Designing a minibinder for holo-[acyl-carrier-protein] synthase

The target is a holo-[acyl-carrier-protein] synthase from the Terrabacteria group, an enzyme that attaches phosphopantetheine to acyl carrier protein. Its binding site is formed mostly by helices and loops and mixes nonpolar and charged side chains.

Target sequence: MIVGVGIDVVDIGRFAETLERTPALAERVFTPDERKRSIPSQAARFAAKEALAKALGAPVGLQWHDAEVVRDDAGRPWFSVRGTVERRCAVLGVVKVHLSLSHDAGVASAMVVLEGDGTGIDPMGHRPGAATGLRETRPPDDERSVEGTTR

Starting minibinder, 75 residues: MTLEEKLKGFPKSMLRMVVQAFVNPEDEGVEVETKYEGNKQTIYIKYEEEGKRKELILYLDENKDAVDAEVKELN

Predicted complex (target, then binder):
């Protein structure tokens, strides 16, 4: 079943200008491998991470090095997830992350579809006012992260 | 360069990623609170910068897109 969807669009020229003004952004968002890619490719990857964040319910505290866009032998992009992103996927019952990238006419776009097994908890099921704080996605009965899990 | 100065250089559509890139909720002195009005989310982040206590307010729309941000000094 579909657990979440996200889409994002990035103006490549404005993205390039942004990286020139604030070079540290690339280091904070992209892995070393991703930073080696062309500016249009990095813009597409930025859009991909935004789309993923929206699909995951826009949680606070995701580390964007934990979601790397990689390519298979056919050149198709997919997310390699770990750490904060992998833990979020587990909470939502995500078993597969689908990714599509495109760029044309000065625009980069990405679409993410989260496929789940139906066992996950919607983090928004703990509605505003029921839990306030740093991490809204801390379900009391489903979280087994006491050992070996870091934030 | 302050967080507010960094944010002013970005299109609004990039603000959520930028805030997440430069602010770690696990850092000492960082406090994060989320409030909802219907299905619109507002994120409040308190932090220390250059010896001052500040609050970043990030406004998201119902599609979880950032639509605005502001920073103010506390005190």
């Amino acid at each position: 079943m579909i657990v979440g969807v996200g889409i994002d669009v990035v103006d490549i020229g404005r993205f390039a200008e942004t990286l020139e003004r604030t070079p540290a952004l690339a280091e904070r968002v992209f892995t070393p491998d991703e930073r080696k890619r062309s500016i249009p490719s990095q813009a597409a990857r930025f859009a991909a991470k935004e789309a993923l964040a929206k699909a995951l319910g826009a949680p606070v505290g995701l580390q964007w090095h934990d979601a790397e866009v990689v390519r298979d032998d056919a050149g198709r992009p997919w997310f390699s997830v770990r750490g904060t992103v992998e833990r979020r996927c587990a909470v939502l019952g995500v078993v597969k992350v689908h990714l599509s990238l495109s760029h044309d006419a000065g625009v980069a776009s990405a679409m993410v579809v989260l496929e789940g097994d139906g066992t996950g908890i919607d983090p928004m099921g703990h509605r505003p006012g029921a839990a306030t704080g740093l991490r809204e996605t801390r379900p009391p009965d489903d979280e087994r992260s006491v050992e070996g899990t870091t934030r | 360069m302050t967080l507010e100065e960094k944010l002013k250089g970005f299109p609004k559509s990039m603000l959520r990623m930028v805030v997440q890139a430069f602010v770690n909720p696990e850092d000492e002195g960082v406090e994060v609170e989320t409030k909802y009005e219907g299905n619109k989310q507002t994120i409040y982040i308190k932090y220390e910068e250059e010896g001052k206590r500040k609050e970043l307010i990030l406004y998201l729309d119902e599609n979880k897109d950032a639509v605005d941000a502001e920073v103010k000094e506390l005190n």

All structures and binding changes here are computed, not measured. Each design adds mutations to the current lead, initially the starting minibinder, and is compared with it.

1. What does N24D + T34V do? Binder loop residue Asn24 grazes target Gln63, while Thr34, on the binder's first strand, rests against target Glu136. Prediction: Modelled affinity is about unchanged, so neither mutation is kept. Asp24 still grazes Gln63, and Val34 trades Glu136 for a faint contact with target Val60. These contacts may contribute little.

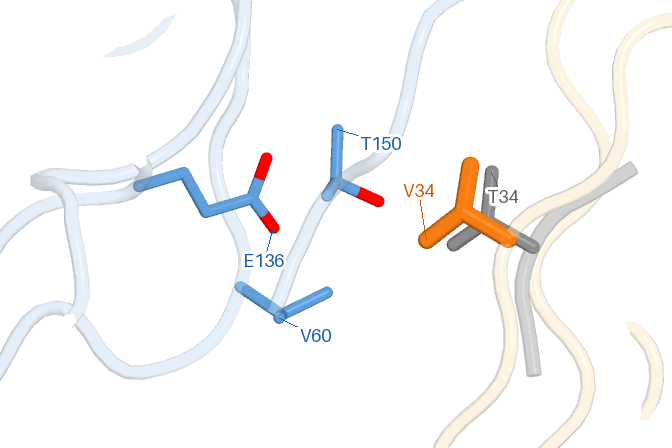
T34V with target Val60, Glu136 and Thr150, showing the old side chain in gray, the new in orange and target residues in blue. These views use one predicted model apiece and draw its polar contacts as dashes; some don't hold up in repeat predictions, and the text doesn't count them.

2. How does F22P + N24Y fare? Phe22, in the binder's second helix, lies against target Ala24, Leu25 and Arg28; binder Asn24 skims target Gln63. Prediction: The design underperforms in silico, and its placement on the target is uncertain. Proline removes an aromatic ring and may distort the helix, though Tyr24 could also contribute.

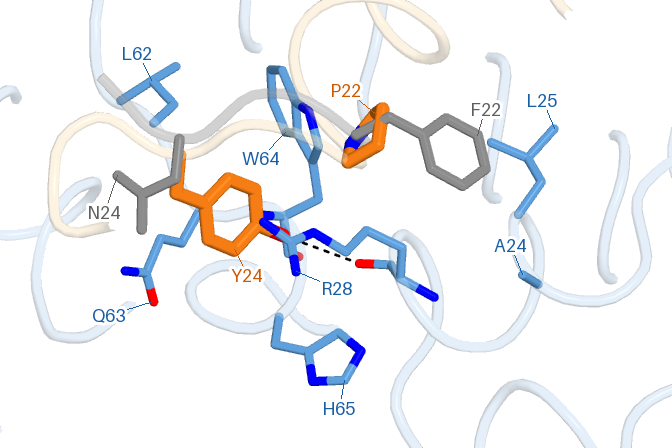
F22P + N24Y with target Ala24, Leu25, Arg28 and Gln63.

3. What follows from L60Q + D65L? Leu60, on the binder's third strand, brushes target Ala58. Binder loop residue Asp65 forms a salt bridge with target Lys54, near the like charge of target Asp8. Prediction: Computed affinity decreases, with no reliable bound structure. Losing the bridge or making a nonpolar strand position polar could be responsible.

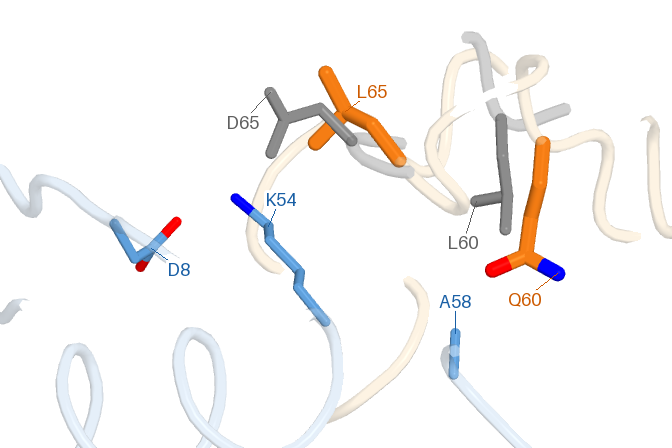
L60Q + D65L with target Asp8, Lys54 and Ala58.

4. What happens with R16K + P25I? Arg16, in the binder's second helix, pairs with target Glu50 near positively charged target Lys54; binder loop residue Pro25 meets target Gly61. Prediction: The pair is predicted to diminish binding, and the new contacts are unresolved. Lysine keeps the charge but may lack arginine's reach, while replacing proline may loosen the loop.

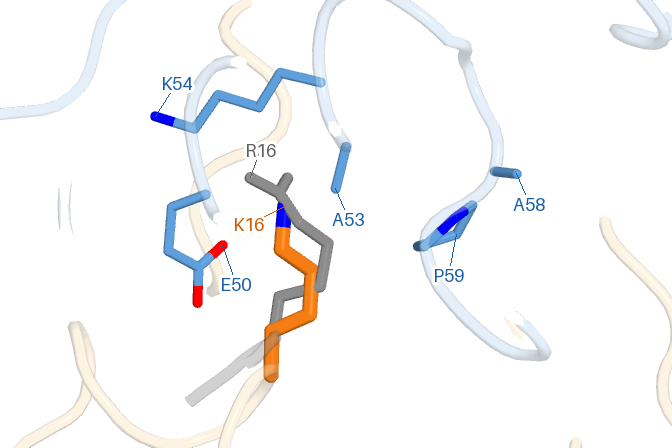
R16K with target Glu50, Ala53 and Lys54.

5. How does F10H + A21Y compare? Binder loop residue Phe10 covers target Thr18, Thr22 and Leu25. Ala21, in the binder's second helix, makes a backbone hydrogen bond to target Arg28. Prediction: Modelled affinity decreases, and no dependable complex emerges. Histidine is more polar than phenylalanine, and tyrosine may be too bulky for alanine's place.

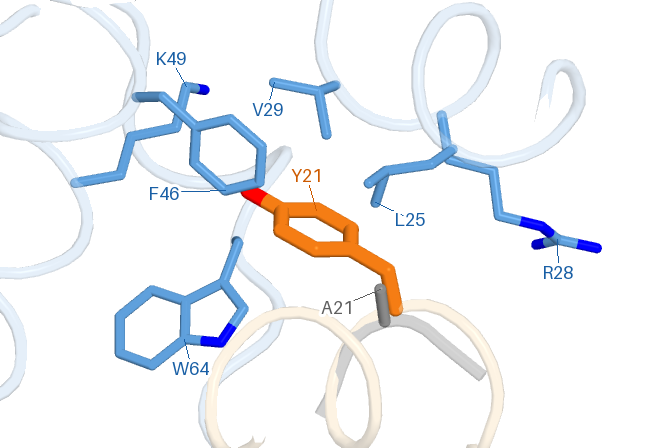
A21Y with target Leu25, Arg28, Val29 and Trp64.

6. What is the effect of R16W + F22E? Binder Arg16 forms the salt bridge to target Glu50, and binder Phe22 contacts target Ala24, Leu25 and Arg28. Prediction: This design underperforms in silico and cannot be placed with confidence. It plausibly suffers both from losing a charge pair and from putting a carboxylate against nonpolar side chains.

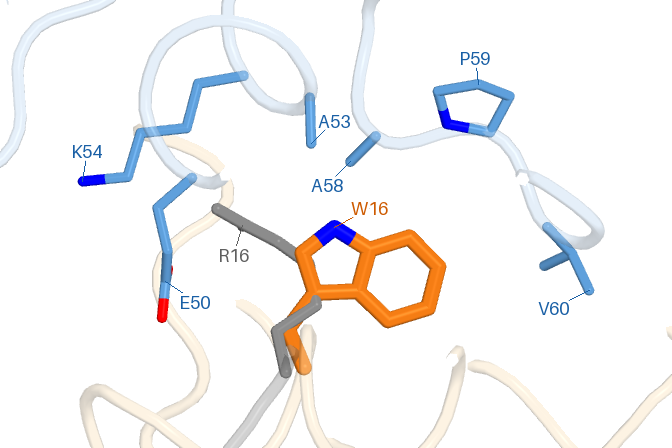
R16W with target Glu50, Lys54 and Val60.

7. What does V18L + D65M change? Val18, in the binder's second helix, lightly touches target Leu25, while binder Asp65 pairs with target Lys54. Prediction: The mutations are expected to diminish binding, leaving the bound arrangement unclear. Leucine might crowd the helix face, and methionine cannot form a salt bridge, but their effects cannot be separated.

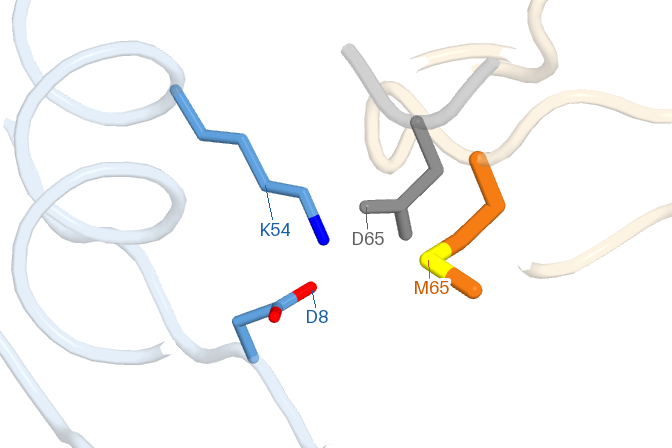
D65M with target Asp8 and Lys54.

8. Where does F10Y + A21Y stand? Binder Phe10 lies over target Thr18, Thr22 and Leu25, and the backbone of binder Ala21 bonds to target Arg28. Prediction: Computed affinity decreases, without a trustworthy view of the contacts. Sharing A21Y with design 5 makes crowding there a reasonable suspicion, although both designs also alter Phe10.

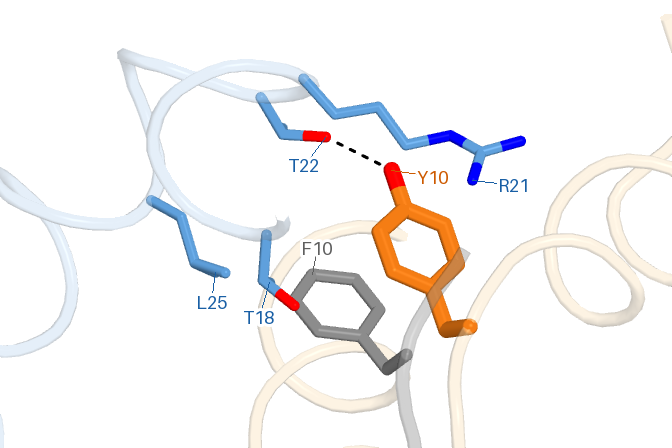
F10Y with target Thr18, Arg21, Thr22 and Leu25.

9. What comes of S13R + R16K? In the binder's second helix, Ser13 just reaches target Glu50, the salt-bridge partner of binder Arg16. Prediction: In silico, the design underperforms, and its binding geometry is uncertain. Extra positive charge near Glu50 is apparently insufficient, perhaps because side-chain shape matters or nearby basic target residues repel it.

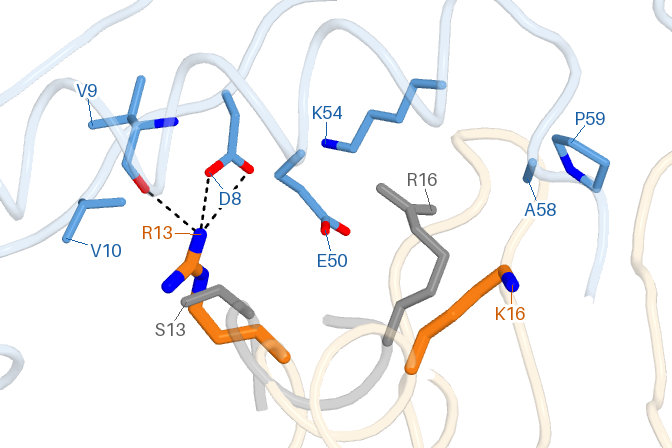
S13R + R16K with target Asp8, Val10, Glu50 and Lys54.

10. How does F10Y + D65A perform? Binder Phe10 sits against target Thr18, Thr22 and Leu25; binder Asp65 bridges to target Lys54 near target Asp8. Prediction: Modelled affinity holds roughly level, and the current lead stays. The binder shifts, with Tyr10 retaining Thr18 and Leu25 and hydrogen bonding to Thr22, while Ala65 only grazes Lys54. Either both mutations are tolerated or their effects cancel.

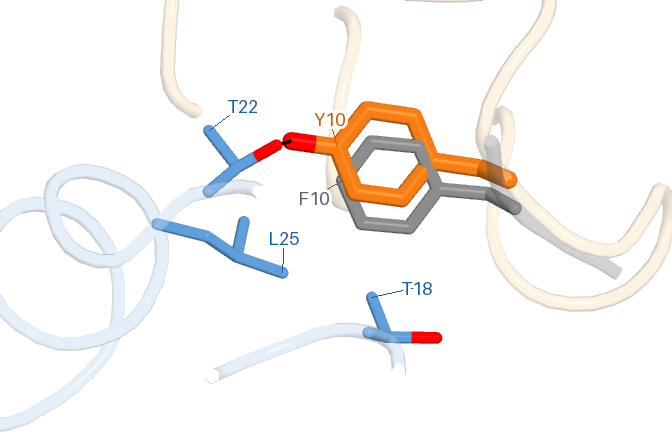
F10Y with target Thr18, Thr22 and Leu25.

11. What results from G9K + F22Y? Gly9, in the binder's first helix, makes a backbone hydrogen bond to target Arg21; binder Phe22 meets target Ala24, Leu25 and Arg28. Prediction: The design roughly ties the current lead in silico and is set aside. In a shifted complex, binder Lys9 skims target Arg21 and Thr22, and binder Tyr22 retains only Arg28. The thinner contacts do not explain the tie.

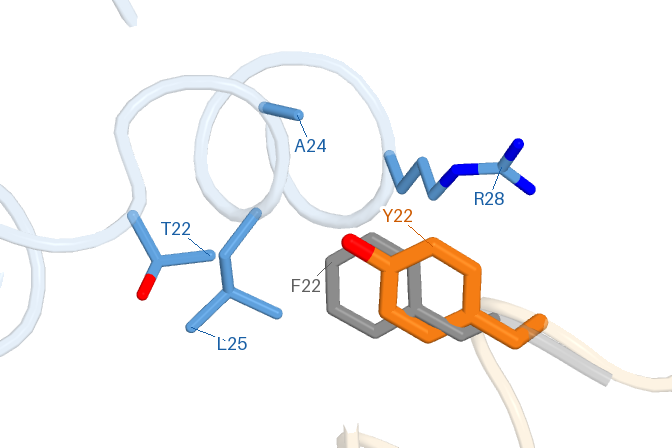
F22Y with target Thr22, Ala24, Leu25 and Arg28.

12. What does N63Q + D65R bring? In a binder loop, Asn63 brushes target Lys54, and Asp65 pairs with that same lysine. Prediction: Computed affinity decreases. The binder moves, Gln63 still brushes Lys54, and Arg65 finds no lasting partner. Reversing the charge beside a lysine may turn attraction into repulsion, though that mutation is not tested alone.

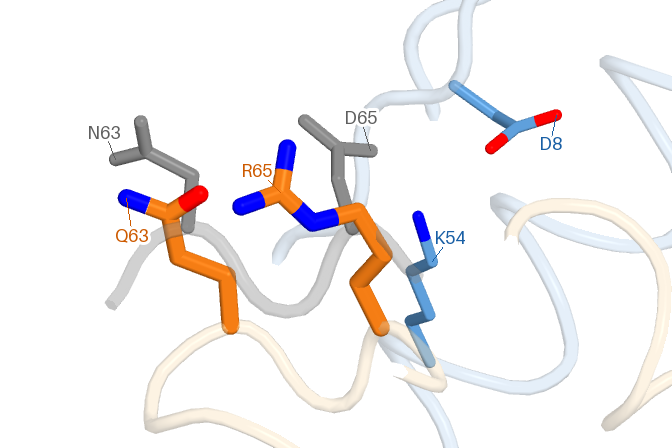
N63Q + D65R with target Asp8 and Lys54.

13. How does M14F + T34V fare? Met14, in the binder's second helix, nestles against target Phe15, Thr18 and Phe46; binder Thr34 touches target Glu136. Prediction: Modelled affinity increases, and this design becomes the current lead. The binder shifts, with Phe14 keeping methionine's partners and adding target Val10, while Val34 grazes target Val60. A rigid ring may fill this largely nonpolar pocket better. That reading fits the level outcome of design 1, which shares T34V, but neither mutation is isolated.

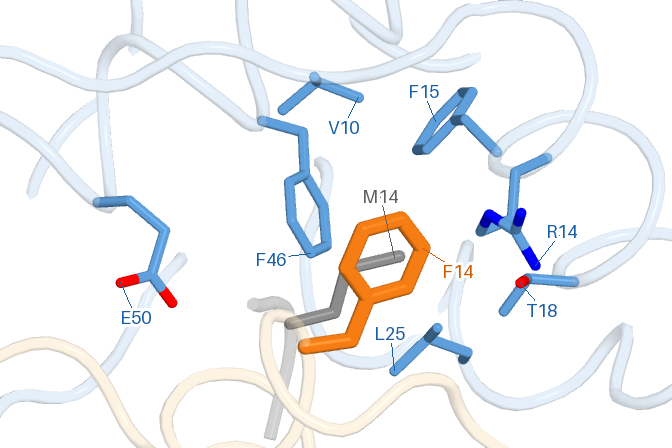
M14F with target Val10, Phe15, Thr18 and Phe46.

14. What happens with S13E + Q20F? In the current lead's second helix, Ser13 has no stable target partner, while Gln20 hydrogen bonds to the backbone of target Pro59 and leans on target Trp64. Prediction: The pair is predicted to boost binding greatly, and both mutations join the current lead. Binder Glu13 forms a salt bridge with target Arg14, and binder Phe20 lies against target Val60 and Trp64. Binder Arg16 gains Trp64 and escapes the like charge of target Lys54, binder Phe22 gains target Thr22, and binder Met17 loses a backbone hydrogen bond to target Glu50. Charge pairing and nonpolar burial may both contribute.

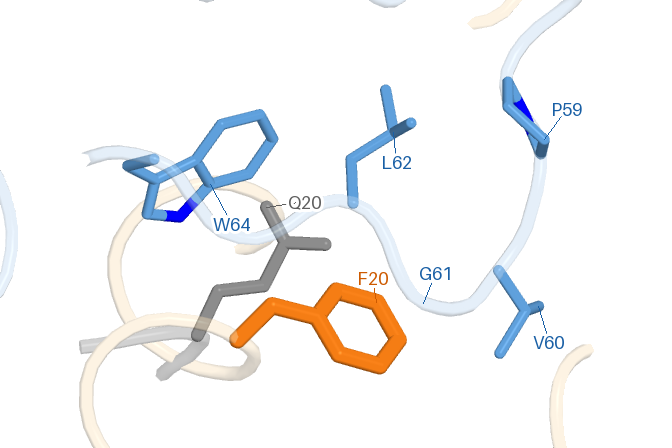
Q20F with target Pro59, Val60 and Trp64.

15. What follows from G9E + T42I? Binder Gly9 bonds through its backbone to target Arg21; Thr42, on the binder's second strand, makes no consistent target contact. Prediction: The design underperforms the current lead in silico. Glu9 only grazes Arg21, and contacts vanish between binder Arg16 and target Trp64 and between binder Pro25 and target Val60. These losses seem to outweigh the restored bond from binder Met17 to target Glu50 and new contacts from binder Val34 and Tyr36 to target Glu136.

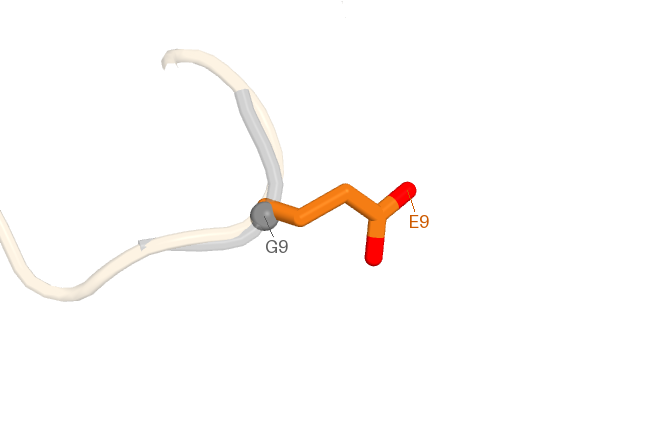
G9E, with the previous binder overlaid on the new pose and no target residue near enough to draw.

16. How does F10V + F22Y compare? Binder Phe10 covers target Thr18, Thr22 and Leu25, while binder Phe22 spans target Thr22, Ala24, Leu25 and Arg28. Prediction: Computed affinity decreases sharply. Binder Val10 scarcely reaches Thr18, and binder Tyr22 keeps only Thr22 and Arg28. Binder Arg16, Gln41 and Lys64 also lose contacts with target Trp64, Ala58 and Lys54, respectively. Uncovering Leu25 is a plausible cost; F22Y may be tolerated in design 11 because Phe10 is still present.

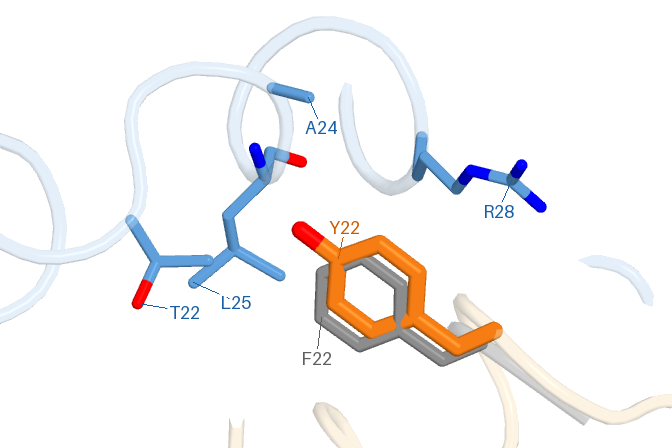
F22Y with target Thr22, Ala24, Leu25 and Arg28.

17. What does P11H + D65E do? Binder loop residue Pro11 rests on target Arg14; binder Asp65 pairs with target Lys54 near acidic target Asp8 and Glu50. Prediction: The mutations are predicted to diminish binding greatly. His11 still meets Arg14, and Glu65 keeps the bridge and remains near Asp8, so local contacts explain little. However, the binder shifts: its Arg16 and Phe20 lose target Trp64, and its Gln41 loses a hydrogen bond to the backbone of target Ala58. Altered loop geometry may be the cause.

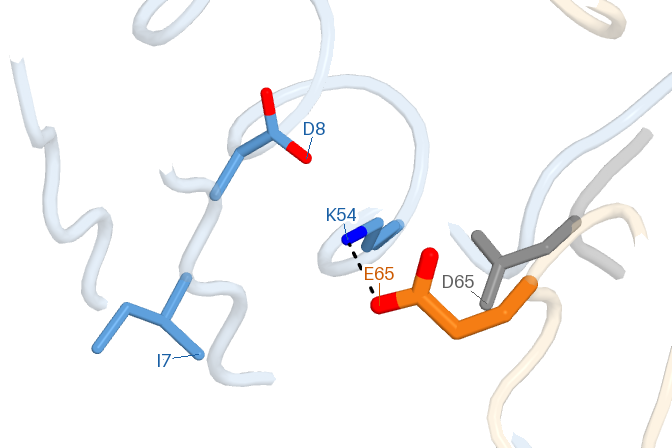
D65E with target Ile7, Asp8 and Lys54.

The best design overall is design 14, carrying S13E + M14F + Q20F + T34V. It far outperforms the starting minibinder in silico, and its interface is predicted with confidence.

Final sequence: MTLEEKLKGFPKEFLRMVVFAFVNPEDEGVEVEVKYEGNKQTIYIKYEEEGKRKELILYLDENKDAVDAEVKELN

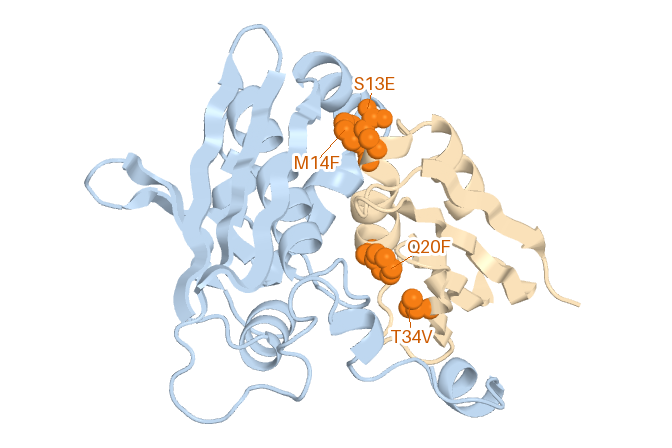
The whole final complex, with the target pale blue, the binder pale orange and side chains that differ from the start as orange spheres.

The predictions favor a binder whose second helix presents a broad nonpolar face. Binder Phe14 fits against target Val10, Phe15 and Phe46; binder Met17 reaches target Val29, Phe46 and Trp64; and binder Phe20 covers target Val60 and Trp64. Aromatic rings at binder positions 10 and 22 flank target Leu25. Complementary charges accompany this face, with binder Glu13 opposite target Arg14 and binder Arg16 opposite target Glu50. Binder Asp65 pairs with target Lys54, although alanine is tolerated there alongside F10Y.

The predictions also favor keeping the binder's Gly9, Pro11, Pro25 and small Ala21. They disfavor designs that remove the ring at binder position 10 or 22, replace Arg16, or put a larger side chain at position 65. Because mutations come in pairs, these preferences remain inferences, and the role of Met17 rests on its modelled contacts alone.